# A nanobody against a helical face of a YgjP-like metallopeptidase

The site poses a problem of mixed chemistry: exposed methionines and a proline lie among acidic and basic side chains, so a binder must cover a nonpolar patch while accommodating the charges around it. The target is a YgjP-like metallopeptidase domain-containing protein from Katanobacteria, possibly a single domain of it, and the binder is a nanobody. All structures and binding outcomes here come from computation, and none has been measured.

Target sequence: MLSRNDKPNREYARRIIENAVEALAGVHGLSYNRIAVRNQKTRLGSCSSKKNLNFNWQIVKFPEEHMKYVIKHELAHLVHQNHSKHFWDYVMMLDPDFKIHRRWIKENYRKFIK

Starting nanobody: QVQLVESGGGLVQPGGSLRLSCAASRSLSSFEAMGWYRQAPGKERESVASHFSSGNILYADSVKGRFTISRDNAKNTVYLQMNSLKPEDTAVYYCTTILETEGRASWGQGTQVTVSS

Predicted starting complex, target first:
């Protein structure tokens, strides 16, 4: 449900997110099937069992470190499907400050996500 | 604040070994995670080895079988034993710890490892 006025912003956001996903997955040796960048209001990102990554385009509005955390969280699902202890250890390895980013998002996302 | 002091870096021939040490200013039992990251010039910082309070240990694929993370709780020290060193292991190595109570990472100043003939 994209408005005409949002179309250039969403295309730009898609390129930013895709480039960041490719760079971060490459650094960590991770493989994924495809990326979709959507206007999904209930989730910032997701990873299916088929390794399809999805992101809310508006995460580009976050400060870069918080946007990168959203991406790293979903990349960790390529290795650990559920939110087990092993999943969170893997997230911590990818982003040692992840608890700070997660807290910031919880406290601030409404300022950015419409 | 956690203070971390790395040592043991240096110049070594390919195939050689080094042991890095990281002395922490707090008991190792206070950390949710402790580990080693490295950064080569012009490259992104990457994880090398991590030891978690869960008991889980993770290694980068590029170092599996060659590097071993360990610790000495009595000395508040984390070690990285690096064997069969390769030129691509050349980097500044950083000790990292994360306090259980807040999740903020602490970083040492780094120790240079250079693998060159």
């Amino acid at each position: 449900m994209l408005s005409r006025n949002d179309k250039p912003n969403r295309e730009y956001a898609r390129r930013i997110i895709e480039n960041a996903v490719e760079a971060l997955a490459g650094v960590h040796g991770l493989s994924y099937n495809r990326i979709a960048v959507r206007n999904q209001k209930t989730r910032l990102g997701s990873c299916s069992s088929k390794k399809n990554l999805n992101f809310n385009w508006q995460i580009v509005k976050f400060p870069e470190e918080h946007m990168k955390y959203v991406i790293k969280h979903e990349l960790a699902h390529l290795v650990h499907q559920n939110h087990s202890k092993h999943f969170w250890d893997y997230v911590m390895m990818l982003d040692p400050d992840f608890k700070i980013h997660r807290r910031w998002i919880k406290e601030n996302y409404r300022k950015f996500i419409k | 604040q956690v203070q971390l002091v790395e040592s043991g870096g240096g110049l070594v021939q390919p195939g050689g070994s080094l042991r890095l040490s990281c002395a922490a200013s707090r008991s190792l039992s206070s950390f949710e995670a402790m580990g080693w990251y490295r950064q080569a010039p012009g490259k992104e910082r990457e994880s090398v080895a991590s030891h978690f309070s869960s008991g889980n240990i993770l290694y980068a694929d590029s170092v599996k079988g060659r590097f071993t993370i360990s610790r000495d709780n009595a000395k508040n020290t984390v070690y990285l034993q690096m064997n069969s060193l390769k030129p691509e292991d050349t980097a500044v190595y950083y000790c990292t710890t994360i306090l259980e109570t807040e999740g903020r990472a602490s970083w040492g100043q780094g120790t240079q490892v250079t693998v060159s003939s």

Numbering runs sequentially along each chain and follows no antibody scheme. At the start, the binder's framework residues Y37, S47 and W107 meet target M93 and P96. CDR2 lies along the helix carrying target K85, D89 and M92, CDR1 reaches M92 and K99, and CDR3 extends across P96, D97 and I100. Each variant is made from, and compared with, the best design so far, called the template.

## The CDR3 and CDR2 flanks

Variant 1 combines G103Q and A105E in CDR3 and is predicted to bind far worse. In the template, G103 grazes target P96, D97 and K99, while A105 rests on P96 and makes a backbone hydrogen bond to D97. The variant has no reliable pose. A glutamate near D97 could be repelled, though either larger side chain might crowd the loop.

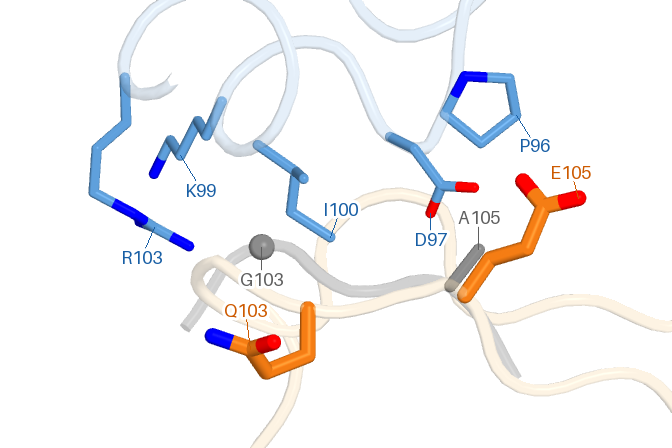
G103Q and A105E laid onto the template's pose near target P96, D97, K99, I100 and R103, with old side chains gray, new ones orange and target residues blue. Dashes in these pictures mark polar contacts in a single prediction; only those that persist from model to model count as bonds in the text.

Variant 2, with L58D in CDR2 and R104W in CDR3, is also predicted to bind far worse. Binder L58 originally lies against target Y90 and M93, and R104 against I100; the new contacts cannot be assigned with confidence. Pressing a carboxylate onto a nonpolar surface is plausibly costly, but the bulky tryptophan may contribute.

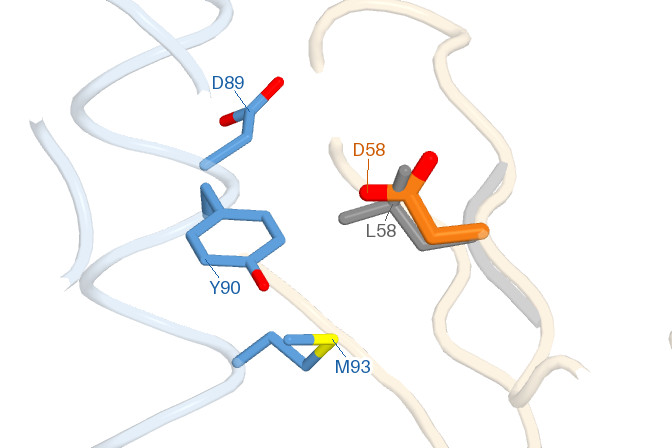
L58D superimposed on the template's pose beside target D89, Y90 and M93.

Variant 3 makes F52W and S54A in CDR2, and predicted binding is much worse. The template's F52 contacts target D89 and M92, while S54 touches K85 and hydrogen-bonds to D89. Alanine lacks that hydroxyl and tryptophan needs more room, but no dependable pose emerges to tell these explanations apart.

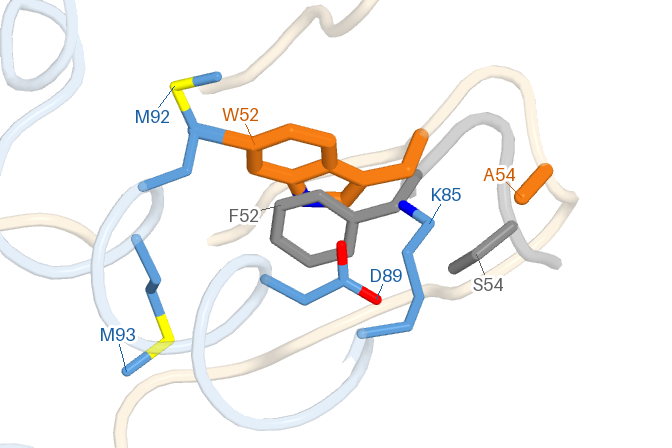
F52W and S54A with target K85, D89, M92 and M93.

## Around the target's methionines

Variant 4 carries A33M in CDR1 and is predicted to bind better. Alanine scarcely reaches target M92, whereas methionine packs against it. The longer, flexible, nonpolar side chain probably fills space that alanine leaves open. A33M enters the template.

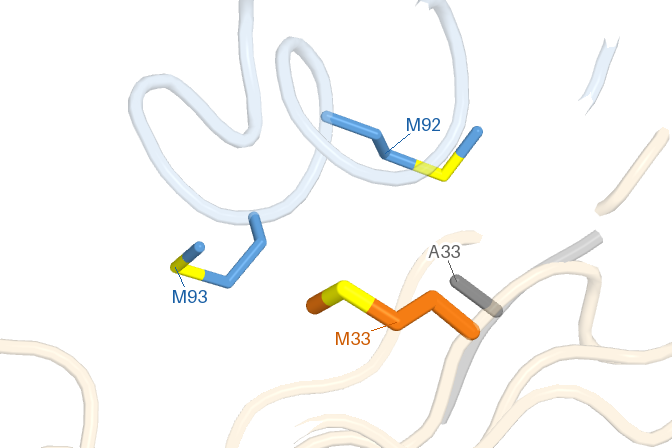
A33M beside target M92 and M93.

Variant 5 pairs L58I in CDR2 with I98V in CDR3, and it too is predicted to bind better. Binder I58 keeps leucine's contacts with target Y90 and M93 and adds D89. The smaller V98 touches M92 and P96, as isoleucine does. Both replacements preserve nonpolar character, suggesting a gain in shape fit, and both are carried forward.

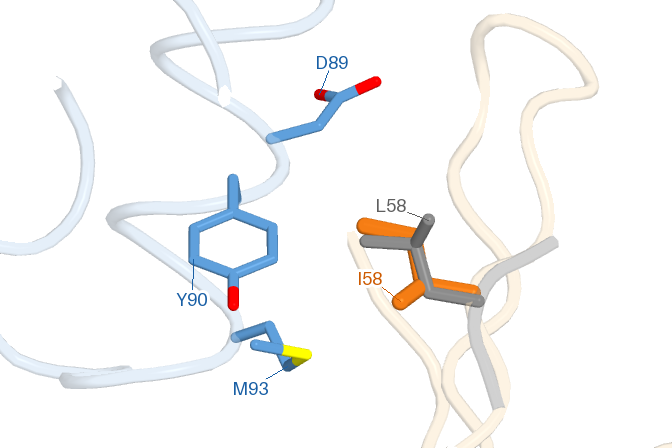
L58I against target D89, Y90 and M93.

Variant 6 introduces S50G and F52K in CDR2, giving better predicted binding. Binder position 50 only brushes target M93, before and after. K52 retains the phenylalanine's packing on D89 and M92 and adds a salt bridge to D89, despite the like charge of target K85 nearby. Lysine may suit this boundary because it offers a hydrocarbon stem and a charged tip.

Elsewhere, binder Y37 gains packing on target M93, and E44 on A23 and L24. Binder E32 loses a salt bridge to K85, and S54 loses its K85 packing and D89 hydrogen bond. The interface seems to resettle, and neither replacement can take sole credit. Both join the template.

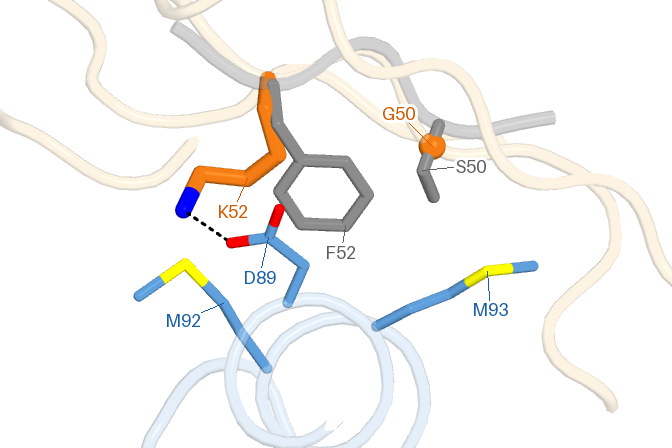
S50G and F52K with target D89, M92 and M93.

## CDR2 along the helix, CDR3 across the loop

Variant 7, K52H with R104K, is predicted to bind worse. H52 still touches target D89 but gives up the salt bridge and the M92 contact, as might be expected of a shorter, mostly neutral residue. K104 keeps target I100 but lacks the salt bridges to E65 and D97 that R104 makes in this template. Binder S54 and N56 gain hydrogen bonds to the helix, while S47 loses those to target H28.

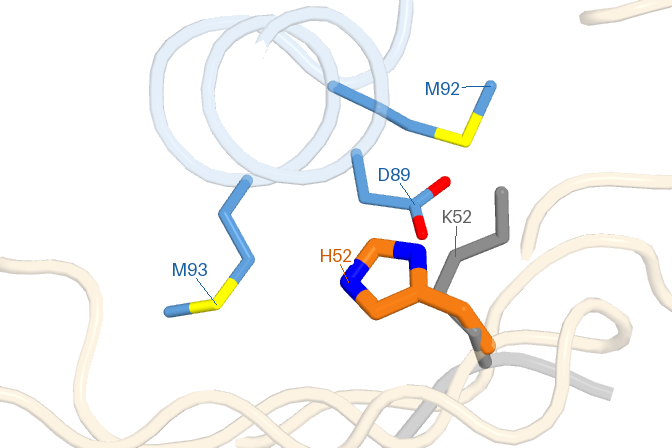
K52H near target D89, M92 and M93.

For variant 8, G50R and N56D in CDR2, the prediction is far worse binding. R50 packs against target M93 and forms a salt bridge with D89, but D56 loses the asparagine's hydrogen bond to D89 and finds no lasting partner. Framework contacts with target V27 and H28 also disappear. The arginine may displace the binder, or D89 may repel the new aspartate.

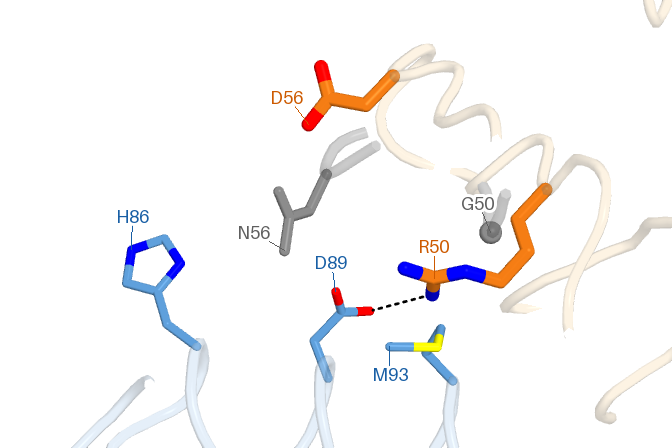
G50R and N56D with target H86, D89 and M93.

Variant 9 restores leucine through I58L and is predicted to bind about equally well. Either isomer contacts target D89, Y90 and M93, so branching seems unimportant here. This hints that I98V mattered in variant 5, although the surrounding sequence has since changed. The template keeps I58.

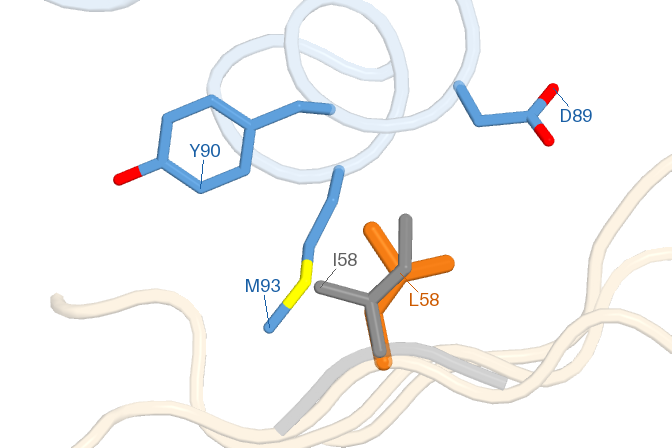
I58L beside target D89, Y90 and M93.

Variant 10 makes K52S alone, and predicted binding worsens. Serine touches and hydrogen-bonds to target D89, but the salt bridge and M92 packing are gone. Binder M33 and S54 pick up contacts with D89, while E44 leaves target A23 and L24. A short polar group apparently cannot stand in for lysine's reach and charge.

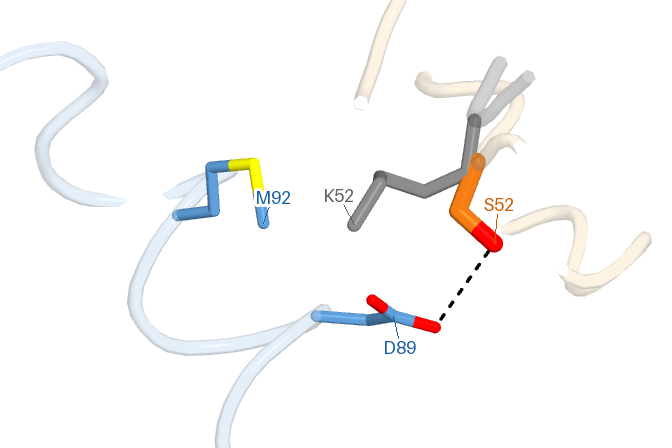
K52S with target D89 and M92.

Variant 11 joins G50R to G103H and is predicted to bind far worse. Both template glycines sit at the edge of contact, G50 by target M93 and G103 by D97 and I100. The variant cannot be placed reliably. Light contact need not mean spare room, and glycine may also permit backbone shapes that other residues resist.

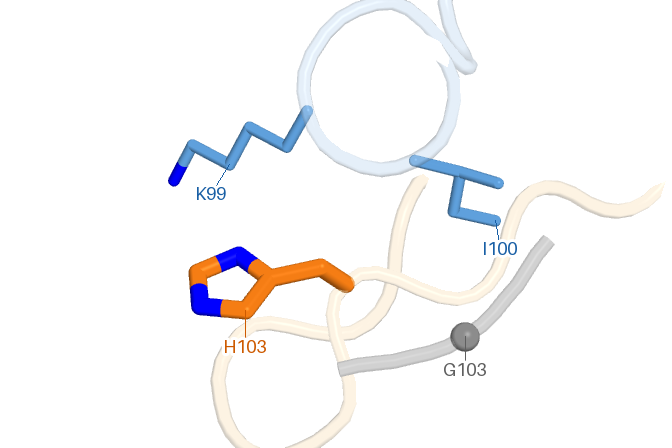
G103H overlaid on the template's pose near target K99 and I100.

## The charged rim and its neighbors

With E102Y in CDR3, variant 12 leaves predicted binding essentially unchanged. The glutamate's salt bridge to target R103 gives way to tyrosine packing against K99, I100 and R103. An aromatic ring can lie along the hydrocarbon parts of basic side chains, which may offset the lost charge pair. E102 stays in the template.

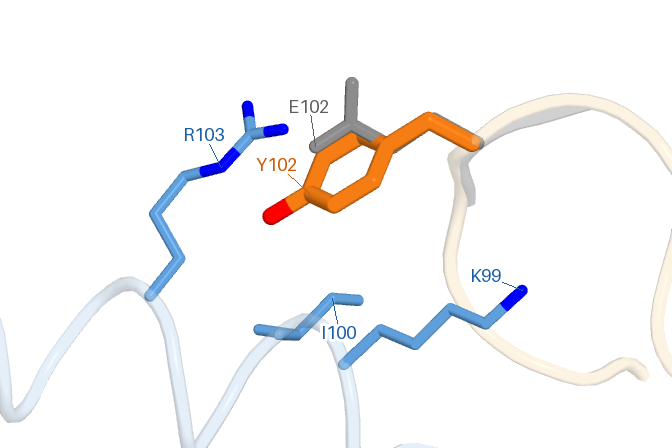
E102Y among target K99, I100 and R103.

Variant 13 combines N56S and R104H and is predicted to bind worse. The shorter S56 loses the hydrogen bond to target D89 and only skims the helix. H104 holds on to target I100 without bridging to E65 or D97, and binder E102 loses its salt bridge to R103. Weakening polar contacts on both flanks together may be the cost.

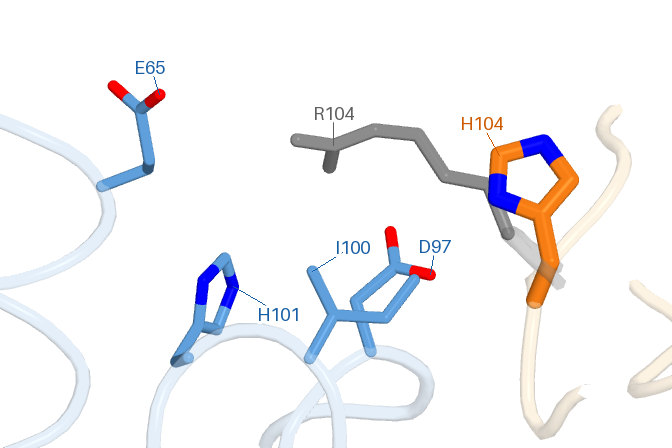
R104H with target E65, D97, I100 and H101.

Variant 14, N56H, is predicted to bind much as the template does. Histidine preserves the hydrogen bond to target D89 and adds packing against H86 and D89. The extra contact brings no evident benefit, and N56 is retained.

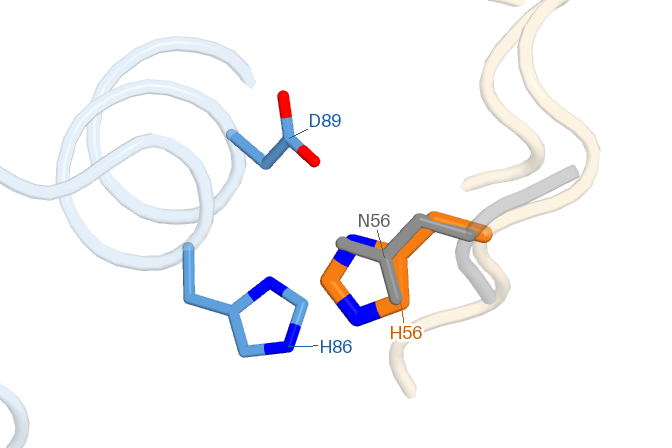
N56H beside target H86 and D89.

Variant 15 isolates R104K, with no appreciable change in predicted binding. Lysine keeps the contact with target I100, while the salt bridges to E65 and D97 vanish, as does that between binder E102 and target R103. These charge pairs seem dispensable, perhaps because water competes for them. This points to K52H as the likelier liability in variant 7. The template keeps R104.

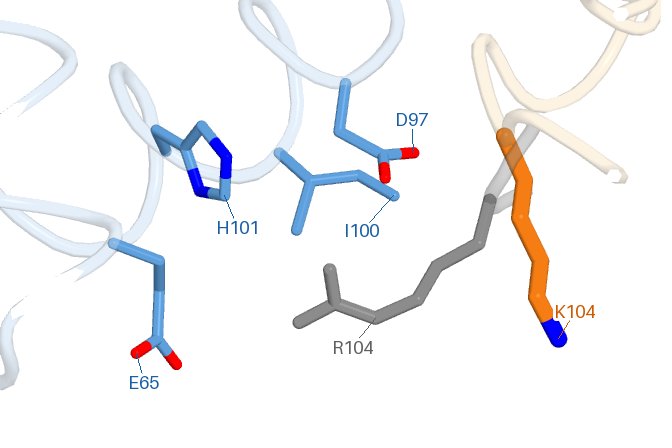
R104K near target E65, D97, I100 and H101.

Variant 16 brings G50L in CDR2 together with T96D in CDR3, and predicted binding is far worse. In the template, G50 just reaches target M93 and binder T96 rests on target P96. No trustworthy pose is available for the variant. Leucine may be too bulky, and aspartate would put a charge against the nonpolar proline ring.

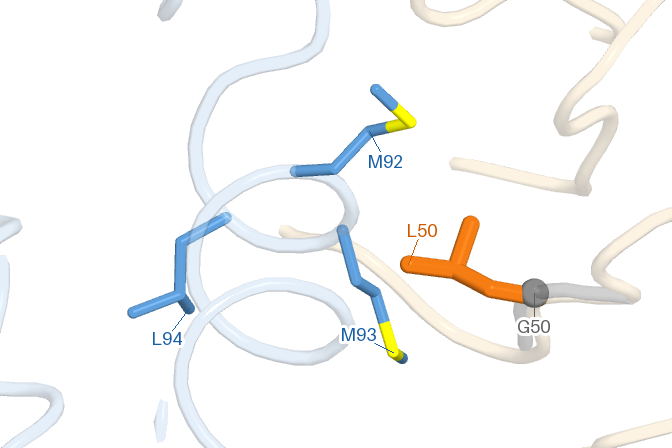
G50L laid onto the template's pose by target M92, M93 and L94.

Variant 17, carrying N56R and E102T, is predicted to bind about the same. R56 packs against target H86 and D89, hydrogen-bonding to the first and forming a salt bridge with the second. T102 gives up the bridge to target R103, and binder R104 loses its bridges and its I100 packing. Gains on one flank may balance losses on the other, or neither may matter much. The template is unchanged.

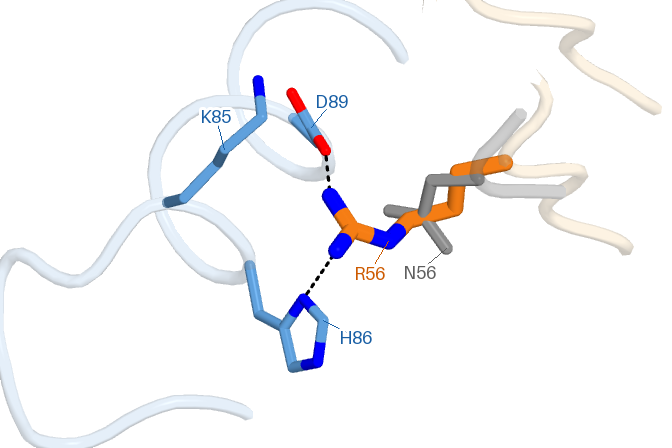
N56R with target K85, H86 and D89.

Variant 18 makes K52A and G103T and is predicted to bind far worse. A52 retains only packing on target D89, and T103 remains marginal near D97, K99 and I100. Binder M33 and S54 gain contacts along the helix, but E44 comes away from target A23, L24 and V27. Losing lysine probably hurts, as in variant 10, and a branched threonine may also strain CDR3.

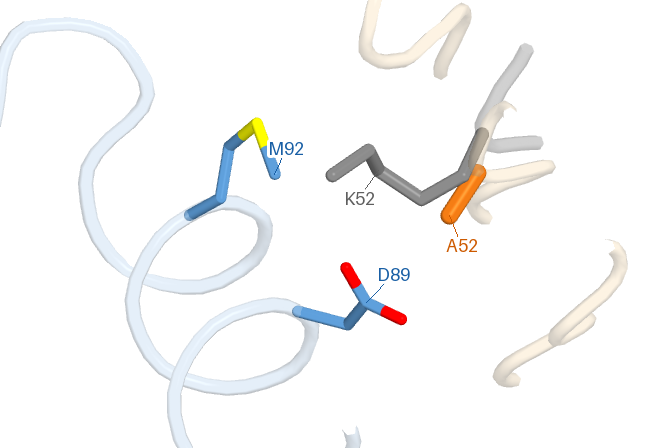
K52A beside target D89 and M92.

## The whole interface

The best design overall is variant 6, which carries A33M, S50G, F52K, L58I and I98V. It is predicted to bind far better than the starting nanobody, and its interface is modelled with confidence.

Final nanobody: QVQLVESGGGLVQPGGSLRLSCAASRSLSSFEMMGWYRQAPGKERESVAGHKSSGNIIYADSVKGRFTISRDNAKNTVYLQMNSLKPEDTAVYYCTTVLETEGRASWGQGTQVTVSS

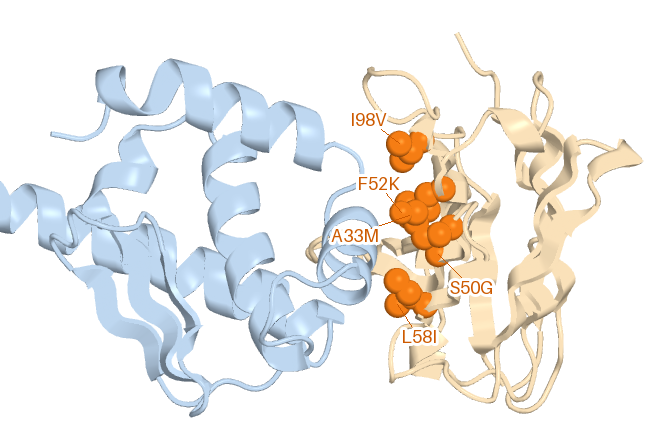
The final complex, with the target pale blue, the binder pale orange and side chains that differ from the start as orange spheres.

The predictions favor a largely nonpolar cover over target M92, M93 and P96. On the binder, that means methionine at 33, isoleucine or leucine at 58 and a compact aliphatic residue such as valine at 98. Binder Y37, T96 and W107 complete the cover, while E44 and S47 extend the interface toward target V27 and H28, though none of these is varied on its own.

Beside target D89, the preferred residue at binder position 52 is lysine, which pairs with the acid while reaching M92. Position 56 accepts asparagine, histidine or arginine, all able to donate a hydrogen bond to D89. The CDR3 rim is more forgiving, with tyrosine tolerated at 102 and lysine at 104 despite the lost salt bridges.

The predictions argue against shortening K52. They also disfavor bulky residues at binder positions 50 and 103 and acids at 56, 58, 96 and 105, although those warnings all rest on paired replacements. The favored binder fits the nonpolar patch closely, offers a long positive side chain to target D89 and keeps its glycines at 50 and 103.